Side-chain edits at the interface of a minibinder and an IrrE N-terminal-like domain

The binder covered a largely helical surface of an IrrE N-terminal-like domain-containing protein from Aneurinibacillus, where charged, polar and hydrophobic side chains lie close together. All structures and effects on binding were obtained by computation, and none was measured.

Target sequence: MFDLSLYKPTYVENWIEEVYQTNGILTPADMDIERIAEVFGGKVVDTKAKSHVRWEDDEDNFFVIFLNNALDELSKRSDFHHELCHPLQHAGNQERIPEAFKELQERQARTFQLYASIPFFMLRKLPIPQYENEAIDVLSKEFRVPYELAAERLHQIRRRLLQVRLDIQFSTYIQEEERKINGEMIRYKLND

Starting binder, 86 residues: MLTNEELFEKLKSSPDGVKEIESVIKSLAKDAGDPNLPPDFAKRSAYIVLVAASSFEELVDLIVDRLEERNIYVAKSAVIEKLKKL

Folding the sequences together gives this model.
């Protein structure tokens, strides 16, 4: 079950949406990684080595994303969005992150990767099939990302939609329980 | 010493399970430098993740994802560690 109307984009997603829309990146077809890099203040270069990113921790925050030229197009796009996170995490709004926790840093990068490579504001305009495998295929093909990345994004969105539904149900249930308790307490005090 | 799934079953069946997970969520947020959660966030989150999870692994994943919605990033190993101390 896939009801996108309940999804609430996070602060990071809203920020990515604002940057993309301000720069004319409105559809999956607009998502040229060289252009996206330029929009965020960097550039893309091919390398024979493993994909990585380098930047100076200075006022310009200029960065260069190096993409392994042995990768196919989908994998390059995936690596691009993953590496893009690292220089942007040092932007002024990012709180101090313990650098000793490699797992934490890579989780931040994976989460950013999901948001930036498959933006919700573009995804919600697509005719998403109800069956999971078909939905993943649509996302992978439209956003030109590996099946695994599209699957993880879809699962993330579905988990958050379920959590929103449960949160609404919980709020309603708690309000009813509070009304019953307050009513019993008032009646108890009056009948004393 | 409980296995992961035995701990999960204990939390799922315990009348205190939600309260225990609420304390874990508050502790994780505090350790991450964001002690000012909305008043009911940890309690709502604990209820939601315990109801939705069908395994210990899924419980951990849901806790991580719930905090991630508030831009709070925690390692799965840290979640597991705090759950095992219950």
């Amino acid at each position: 079950m896939f009801d996108l109307s309940l999804y609430k984009p996070t602060y990071v997603e809203n920020w990515i949406e604002e940057v993309y829309q301000t720069n004319g990146i409105l559809t999956p077809a607009d998502m040229d990684i060289e252009r996206i890099a330029e929009v965020f203040g960097g550039k893309v270069v091919d390398t024979k080595a493993k994909s990585h990113v380098r930047w100076e921790d200075d006022e310009d925050n200029f960065f260069v994303i190096f993409l392994n030229n042995a990768l196919d197009e989908l994998s390059k796009r995936s690596d691009f969005h993953h590496e893009l996170c690292h220089p942007l995490q040092h932007a002024g709004n990012q709180e101090r992150i313990p650098e000793a926790f490699k797992e934490l840093q890579e989780r931040q990068a994976r989460t950013f990767q999901l948001y930036a490579s498959i933006p919700f504001f573009m995804l919600r305009k697509l005719p998403i099939p109800q069956y999971e495998n078909e939905a993943i295929d649509v996302l992978s093909k439209e956003f030109r990302v590996p099946y695994e990345l599209a699957a993880e994004r879809l699962h993330q969105i579905r988990r958050r939609l379920l959590q929103v539904r449960l949160d609404i149900q919980f709020s309603t249930y708690i309000q009813e329980e509070e009304r019953k308790i307050n009513g019993e307490m008032i009646r108890y005090k009056l009948n004393d | 010493m409980l296995t992961n799934e035995e701990l999960f079953e204990k939390l799922k069946s315990s009348p205190d399970g939600v309260k225990e997970i609420e304390s874990v969520i508050k502790s994780l947020a505090k350790d991450a430098g964001d002690p000012n959660l909305p008043p009911d966030f940890a309690k709502r989150s604990a209820y939601i993740v315990l109801v939705a999870a069908s395994s210990f692994e899924e419980l951990v994943d849901l806790i991580v994802d719930r905090l991630e919605e508030r831009n709070i990033y925690v390692a799965k190993s840290a979640v597991i560690e705090k759950l095992k101390k219950l």

In the starting model, binder helix 3 lay against the target stretch from Q163 to S171. Helix 4 faced target R107, T111, R159, R160, Q163 and D167, and the following binder loop reached Q108 and T111. Each design was made from, and compared with, the best sequence up to that point, called the baseline. All edits were to the binder.

Design 1. A75L improved predicted binding. In the loop after helix 4, alanine had only grazed target E103 and L104, whereas leucine rested against L104. Binder Y73 also gained contact with target R107. The longer nonpolar side chain probably reached a hydrophobic surface that a methyl group left mostly uncovered. This design became the baseline.

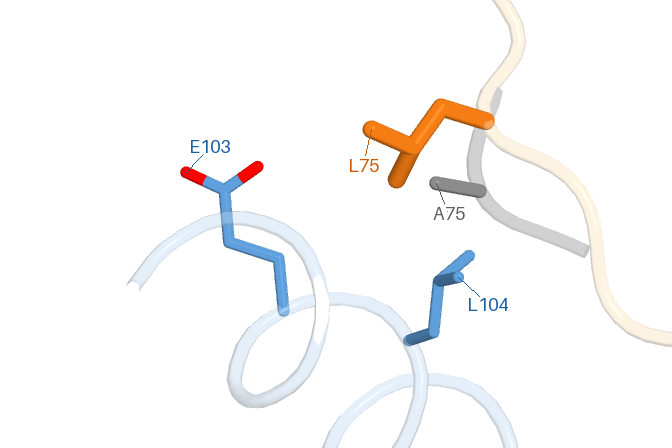
A75L beside target E103 and L104, with the old side chain in gray, the new one in orange and target residues in blue. Here and below, any dashes link polar atoms that lie close in one sampled model; the discussion ignores those that don't recur across predictions.

Design 2. Y73M was predicted to be deleterious and was not kept. Methionine touched the same target residues as this loop tyrosine, R107, Q108 and T111, but binder E69 lost its contact and salt bridge with target R160. Binder R44 gained a hydrogen bond to the backbone of target D167. The local contacts did not explain the result, although a flexible chain may cover this patch less well than a flat, rigid ring.

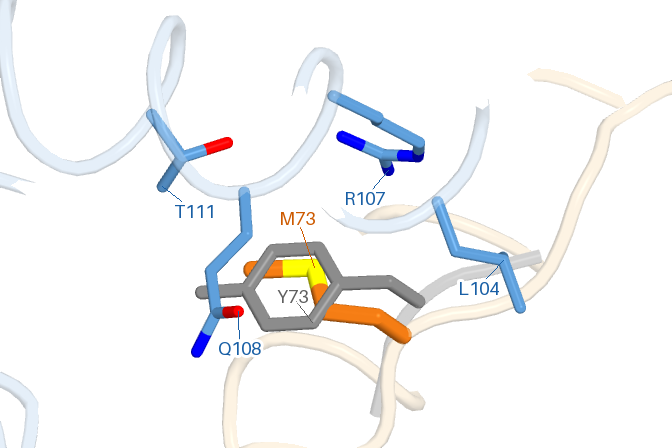
Y73M with target L104, R107, Q108 and T111.

Design 3. D65Y/E68R greatly reduced predicted binding. In the baseline, these helix 4 carboxylates formed salt bridges with target arginines, D65 with R159 and R160, and E68 with R107. The edited binder could not be placed reliably, so its contacts were unknown. Removing two negative charges and adding a positive one plausibly clashed with this basic surface, but the two effects could not be separated. The baseline stood.

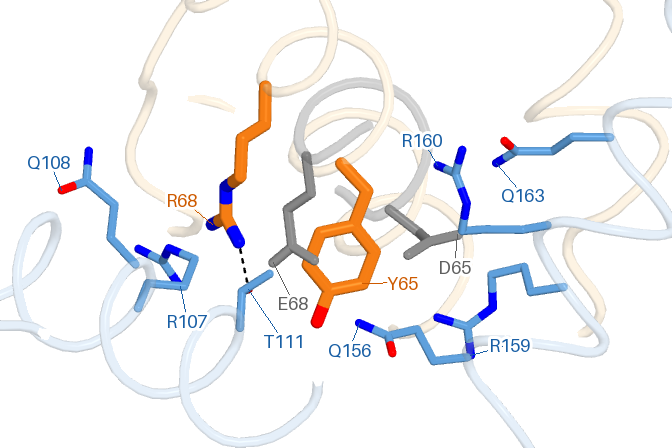
D65Y/E68R with target residues including R107, R159 and R160.

Design 4. D61E/V64Q was predicted to be beneficial. Both positions lay in helix 4. Residue 61 had no persistent target contact as either aspartate or glutamate. At 64, valine had been at the margin of target R107, while glutamine lay along it and formed a hydrogen bond, as an amide oxygen readily does with a guanidinium group. That contact offered a possible explanation, though neither edit was tested alone. Both were carried forward.

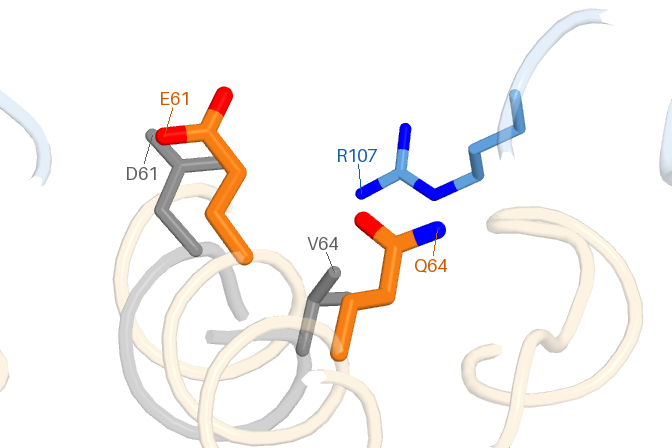
D61E/V64Q with target R107.

Design 5. L75A, which restored the original loop residue, was expected to hurt binding. Leucine had been seated against target E103 and L104, and alanine only brushed these residues and A100. The hydrogen bond from binder Q64 to target R107 also disappeared, as did the D65 salt bridge and E69 contact with target R160. Together with design 1, this suggested that nonpolar bulk at 75 helped steady the wider interface. Leucine was retained.

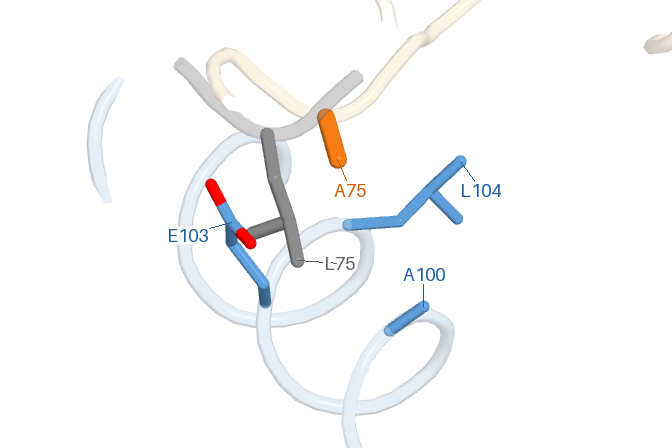
L75A near target A100, E103 and L104.

Design 6. With V51Q, predicted binding was essentially unchanged. Valine and glutamine at this helix 3 position both contacted target L166, and the amide found no hydrogen-bonding partner on the target. The methylene groups of glutamine may have supplied enough nonpolar surface to stand in for valine. The edit was not adopted.

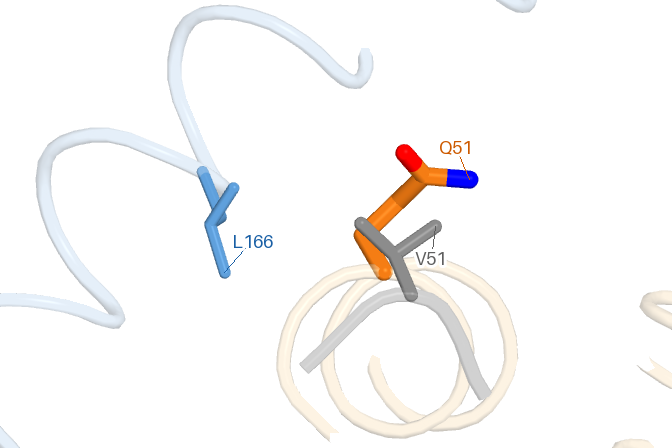
V51Q next to target L166.

Design 7. E69L was expected to help binding. The helix 4 glutamate had both lain against target R160 and formed a salt bridge with it. Leucine kept the contact without the charge, and binder E68 gained a hydrogen bond to target T111. Arginine has a hydrocarbon stem as well as a charged tip, and covering it may have been worth more than this ion pair, particularly with binder D65 available to pair with R160. The design became the new baseline.

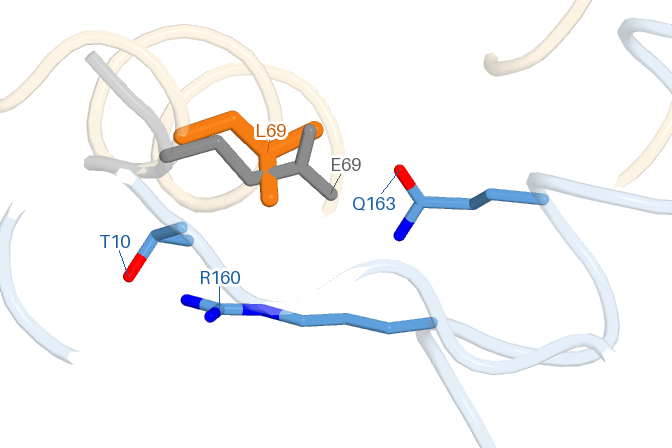
E69L with target T10, R160 and Q163.

Design 8. Predicted binding was reduced by I48V/E68Y. In helix 3, valine preserved the contacts of isoleucine with target Q163, L166 and D167. In helix 4, tyrosine leaned on target R107 but lacked the glutamate's salt bridge to it and hydrogen bond to T111. Binder Q64 also lost its hold on R107, while binder R66 gained a salt bridge with target D167. The losses centered on position 68, although the paired edits left the cause open. Neither was kept.

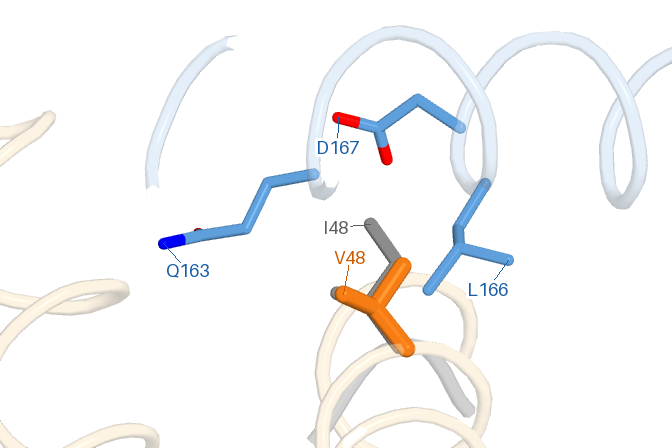
I48V against target Q163, L166 and D167.

Design 9. A52E was predicted to be neutral. In helix 3, alanine had made only marginal contact with target L162 and L166, and glutamate reached L166. Nearby contacts were reshuffled: binder V51 moved from target L166 to F170, I48 gained F170, Y47 gained I174, and K43 lost F170. Binder D65 also lost its salt bridge with target R160. Gains and losses apparently balanced, and the baseline was retained.

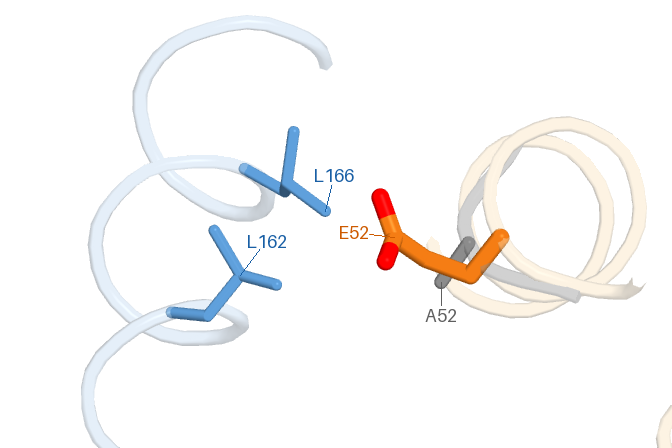
A52E near target L162 and L166.

Design 10. E68R on its own was predicted to be strongly deleterious. The glutamate's salt bridge with target R107 and hydrogen bond to T111 gave way to a positive charge close to both R107 and R160. Binder Q64 no longer lay along R107, nor D65 along R159. Electrostatic repulsion was the likely cause and could also have contributed in design 3. The edit was discarded.

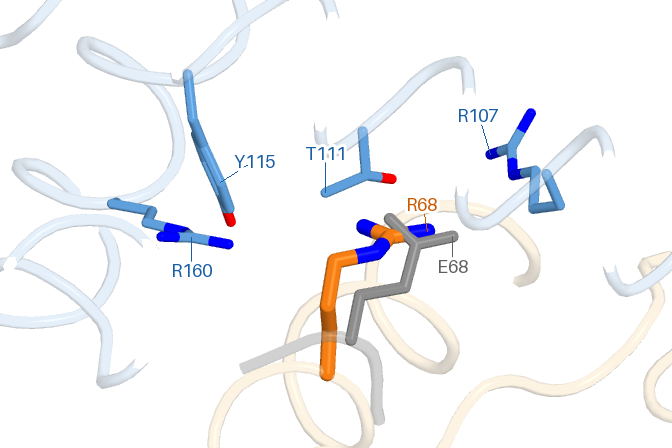
E68R among target R107, T111, Y115 and R160.

Design 11. K43P/L62Q reduced predicted binding. In helix 3, lysine had rested on target F170, which proline scarcely reached. In helix 4, position 62 exchanged leucine's contact with target R159 for a glutamine hydrogen bond to Q163, and binder R66 also came against Q163. Lost nonpolar contact at either site could have been responsible, as could proline's tendency to disturb helices. The baseline remained in place.

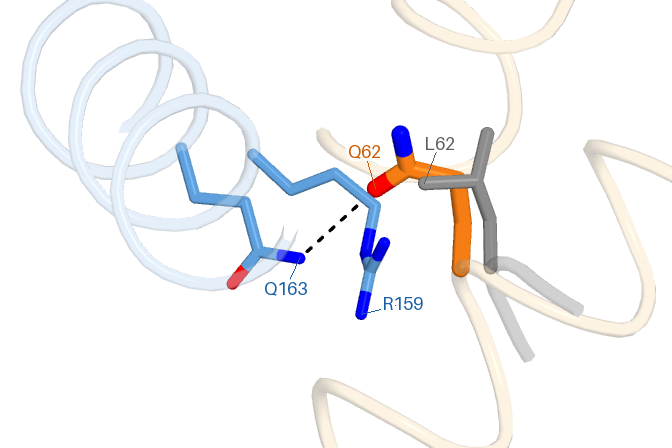
L62Q with target R159 and Q163.

Design 12. The conservative edit V74I was expected to hurt binding and was dropped. Both valine and isoleucine at this loop position made only glancing contact with target L104 and R107. The one other change was loss of the hydrogen bond from binder E68 to target T111. The added carbon may have shifted the loop, but the contacts gave no clear explanation.

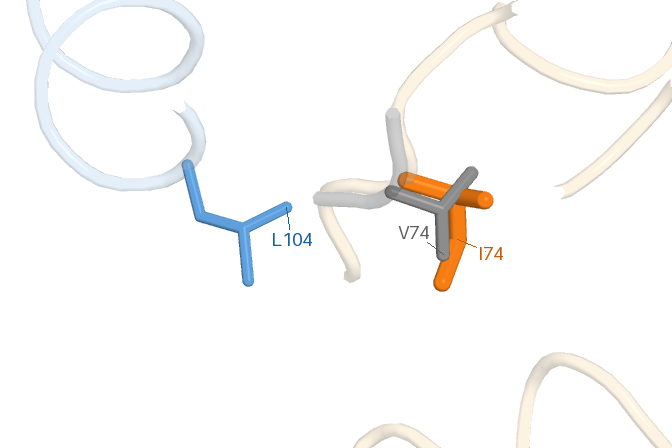
V74I near target L104.

Design 13. Predicted binding fell sharply with Y73L. Tyrosine had spanned target R107, Q108 and T111, whereas leucine reached only Q108. Binder Q64 lost its hydrogen bond to R107, and K43 and D65 lost contacts with target F170 and R159. New interactions, including a salt bridge from binder E68 to R160 and a backbone hydrogen bond from V74 to R107, did not compensate. With design 2, this suggested that hydrophobicity alone could not replace the broad aromatic side chain. Tyrosine stayed.

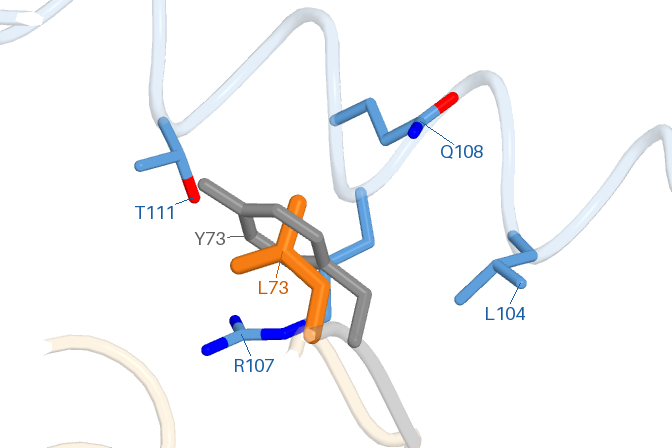
Y73L with target L104, R107, Q108 and T111.

Design 14. I48T was predicted to be deleterious. The smaller, more polar helix 3 residue kept contact with target L166 and D167 but lost Q163, and binder D65 lost its contact along target R159. Binder R44 and R66 gained polar interactions with D167. Even so, a hydroxyl group probably suited the surface around L166 less well than the hydrocarbon of isoleucine. The edit was not carried forward.

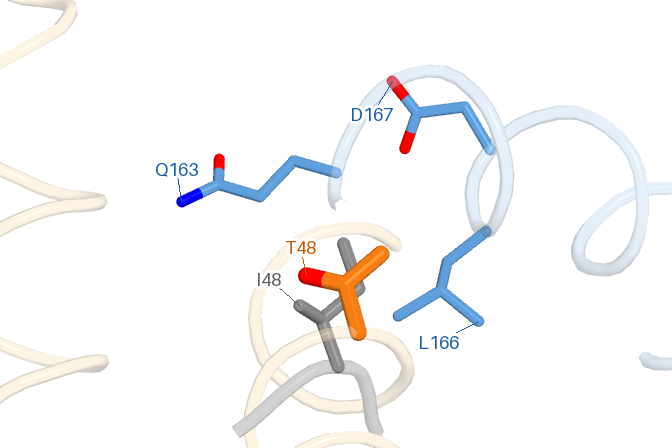
I48T against target Q163, L166 and D167.

Design 15. R44D/L75I caused a large reduction in predicted binding. In helix 3, R44 had contacted target D167 and F170, with a salt bridge to D167 and a hydrogen bond to S171. In the loop, L75 had covered target E103 and L104. No dependable bound arrangement emerged for the edited binder. An aspartate might be repelled by D167, and the branching of isoleucine might fit the loop poorly, but neither edit was isolated. Both were discarded.

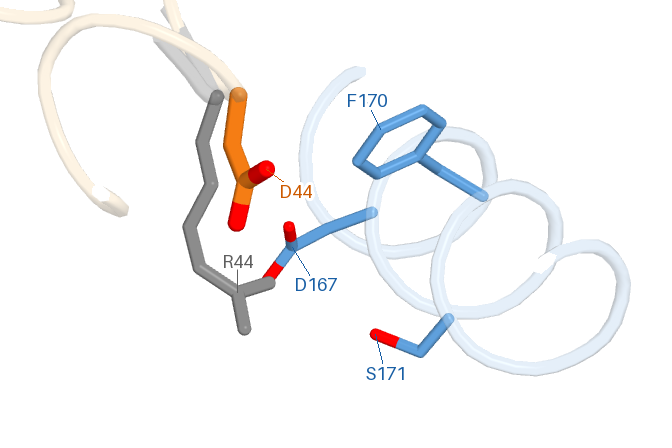
R44D with target D167, F170 and S171.

Design 16. E68Y alone was expected to hurt binding severely and was not kept. Tyrosine only skimmed target R107, T111 and R160, replacing neither the glutamate's salt bridge nor its hydrogen bond. Binder Q64 again lost its interactions with R107. Since both a neutral and a positive replacement fared poorly, the carboxylate itself appeared to matter. The drop exceeded that in design 8, which also carried I48V, and the contacts did not settle why.

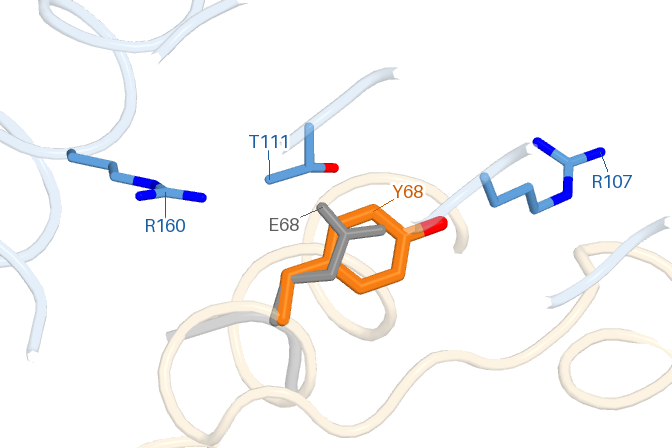
E68Y with target R107, T111 and R160.

Design 17. L69W reduced predicted binding. Tryptophan kept the helix 4 contact with target R160 and extended to Q163. Binder R66 also came against Q163, while D65 lost its contact along target R159. The large ring may have displaced its neighbors, so that touching more of the target brought no net benefit. Leucine was retained.

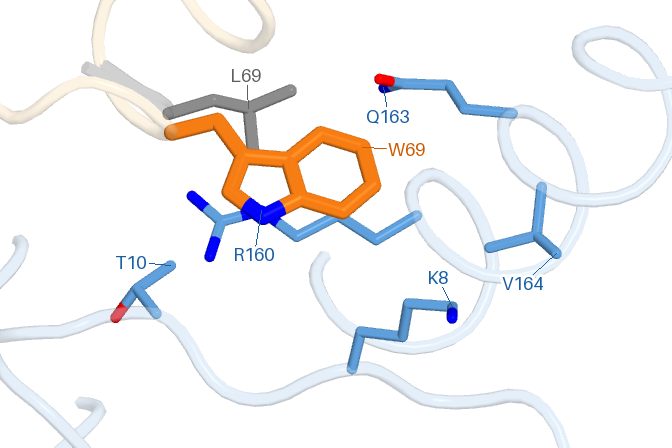
L69W with target residues including T10, R160 and Q163.

Design 18. L69S was predicted to be deleterious. Serine still touched target R160, but binder L62 and D65 lost contacts along target R159, and Q64 along R107. Binder R44 gained a hydrogen bond to the backbone of target D167. Leucine thus ranked above glutamate, tryptophan and serine, suggesting that a medium-sized nonpolar side chain best supported helix 4 here. The baseline was kept.

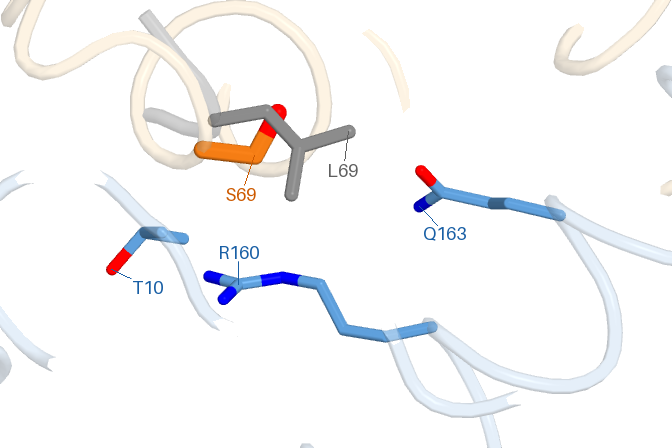
L69S with target T10, R160 and Q163.

The best sequence overall was design 7, which carried D61E/V64Q/E69L/A75L. Its predicted binding was greatly improved over the start, and its interface was modelled with confidence.

Final binder: MLTNEELFEKLKSSPDGVKEIESVIKSLAKDAGDPNLPPDFAKRSAYIVLVAASSFEELVELIQDRLELRNIYVLKSAVIEKLKKL

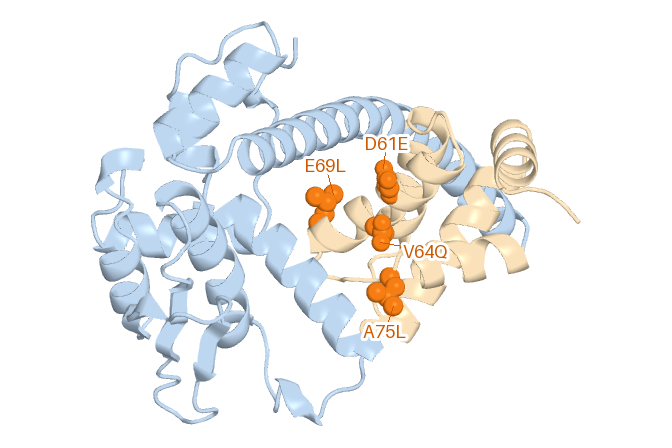
The final complex, with the target in pale blue, the binder in pale orange and side chains that differ from the start as orange spheres.

Around the target's arginines, the predictions favored acidic and nonpolar binder side chains in specific places. Glutamate at 68 engaged R107 and T111, and aspartate at 65, edited only in a pair, bridged R159 and R160. Leucine was preferred at 69 against R160, despite the salt bridge it replaced. Glutamine at 64 added a hydrogen bond to R107, though its benefit was not separated from that of D61E. In the binder loop, the predictions favored tyrosine at 73 across target R107, Q108 and T111, and leucine at 75 against E103 and L104. In helix 3, they favored isoleucine over threonine at 48 near target L166, and were consistent with keeping arginine at 44 opposite D167. Positions 51 and 52 accepted polar edits without predicted gain. The changes to avoid, on these predictions, were a positive or aromatic residue at 68, a very large or small one at 69, loss of the ring at 73, isoleucine at 74 and alanine at 75.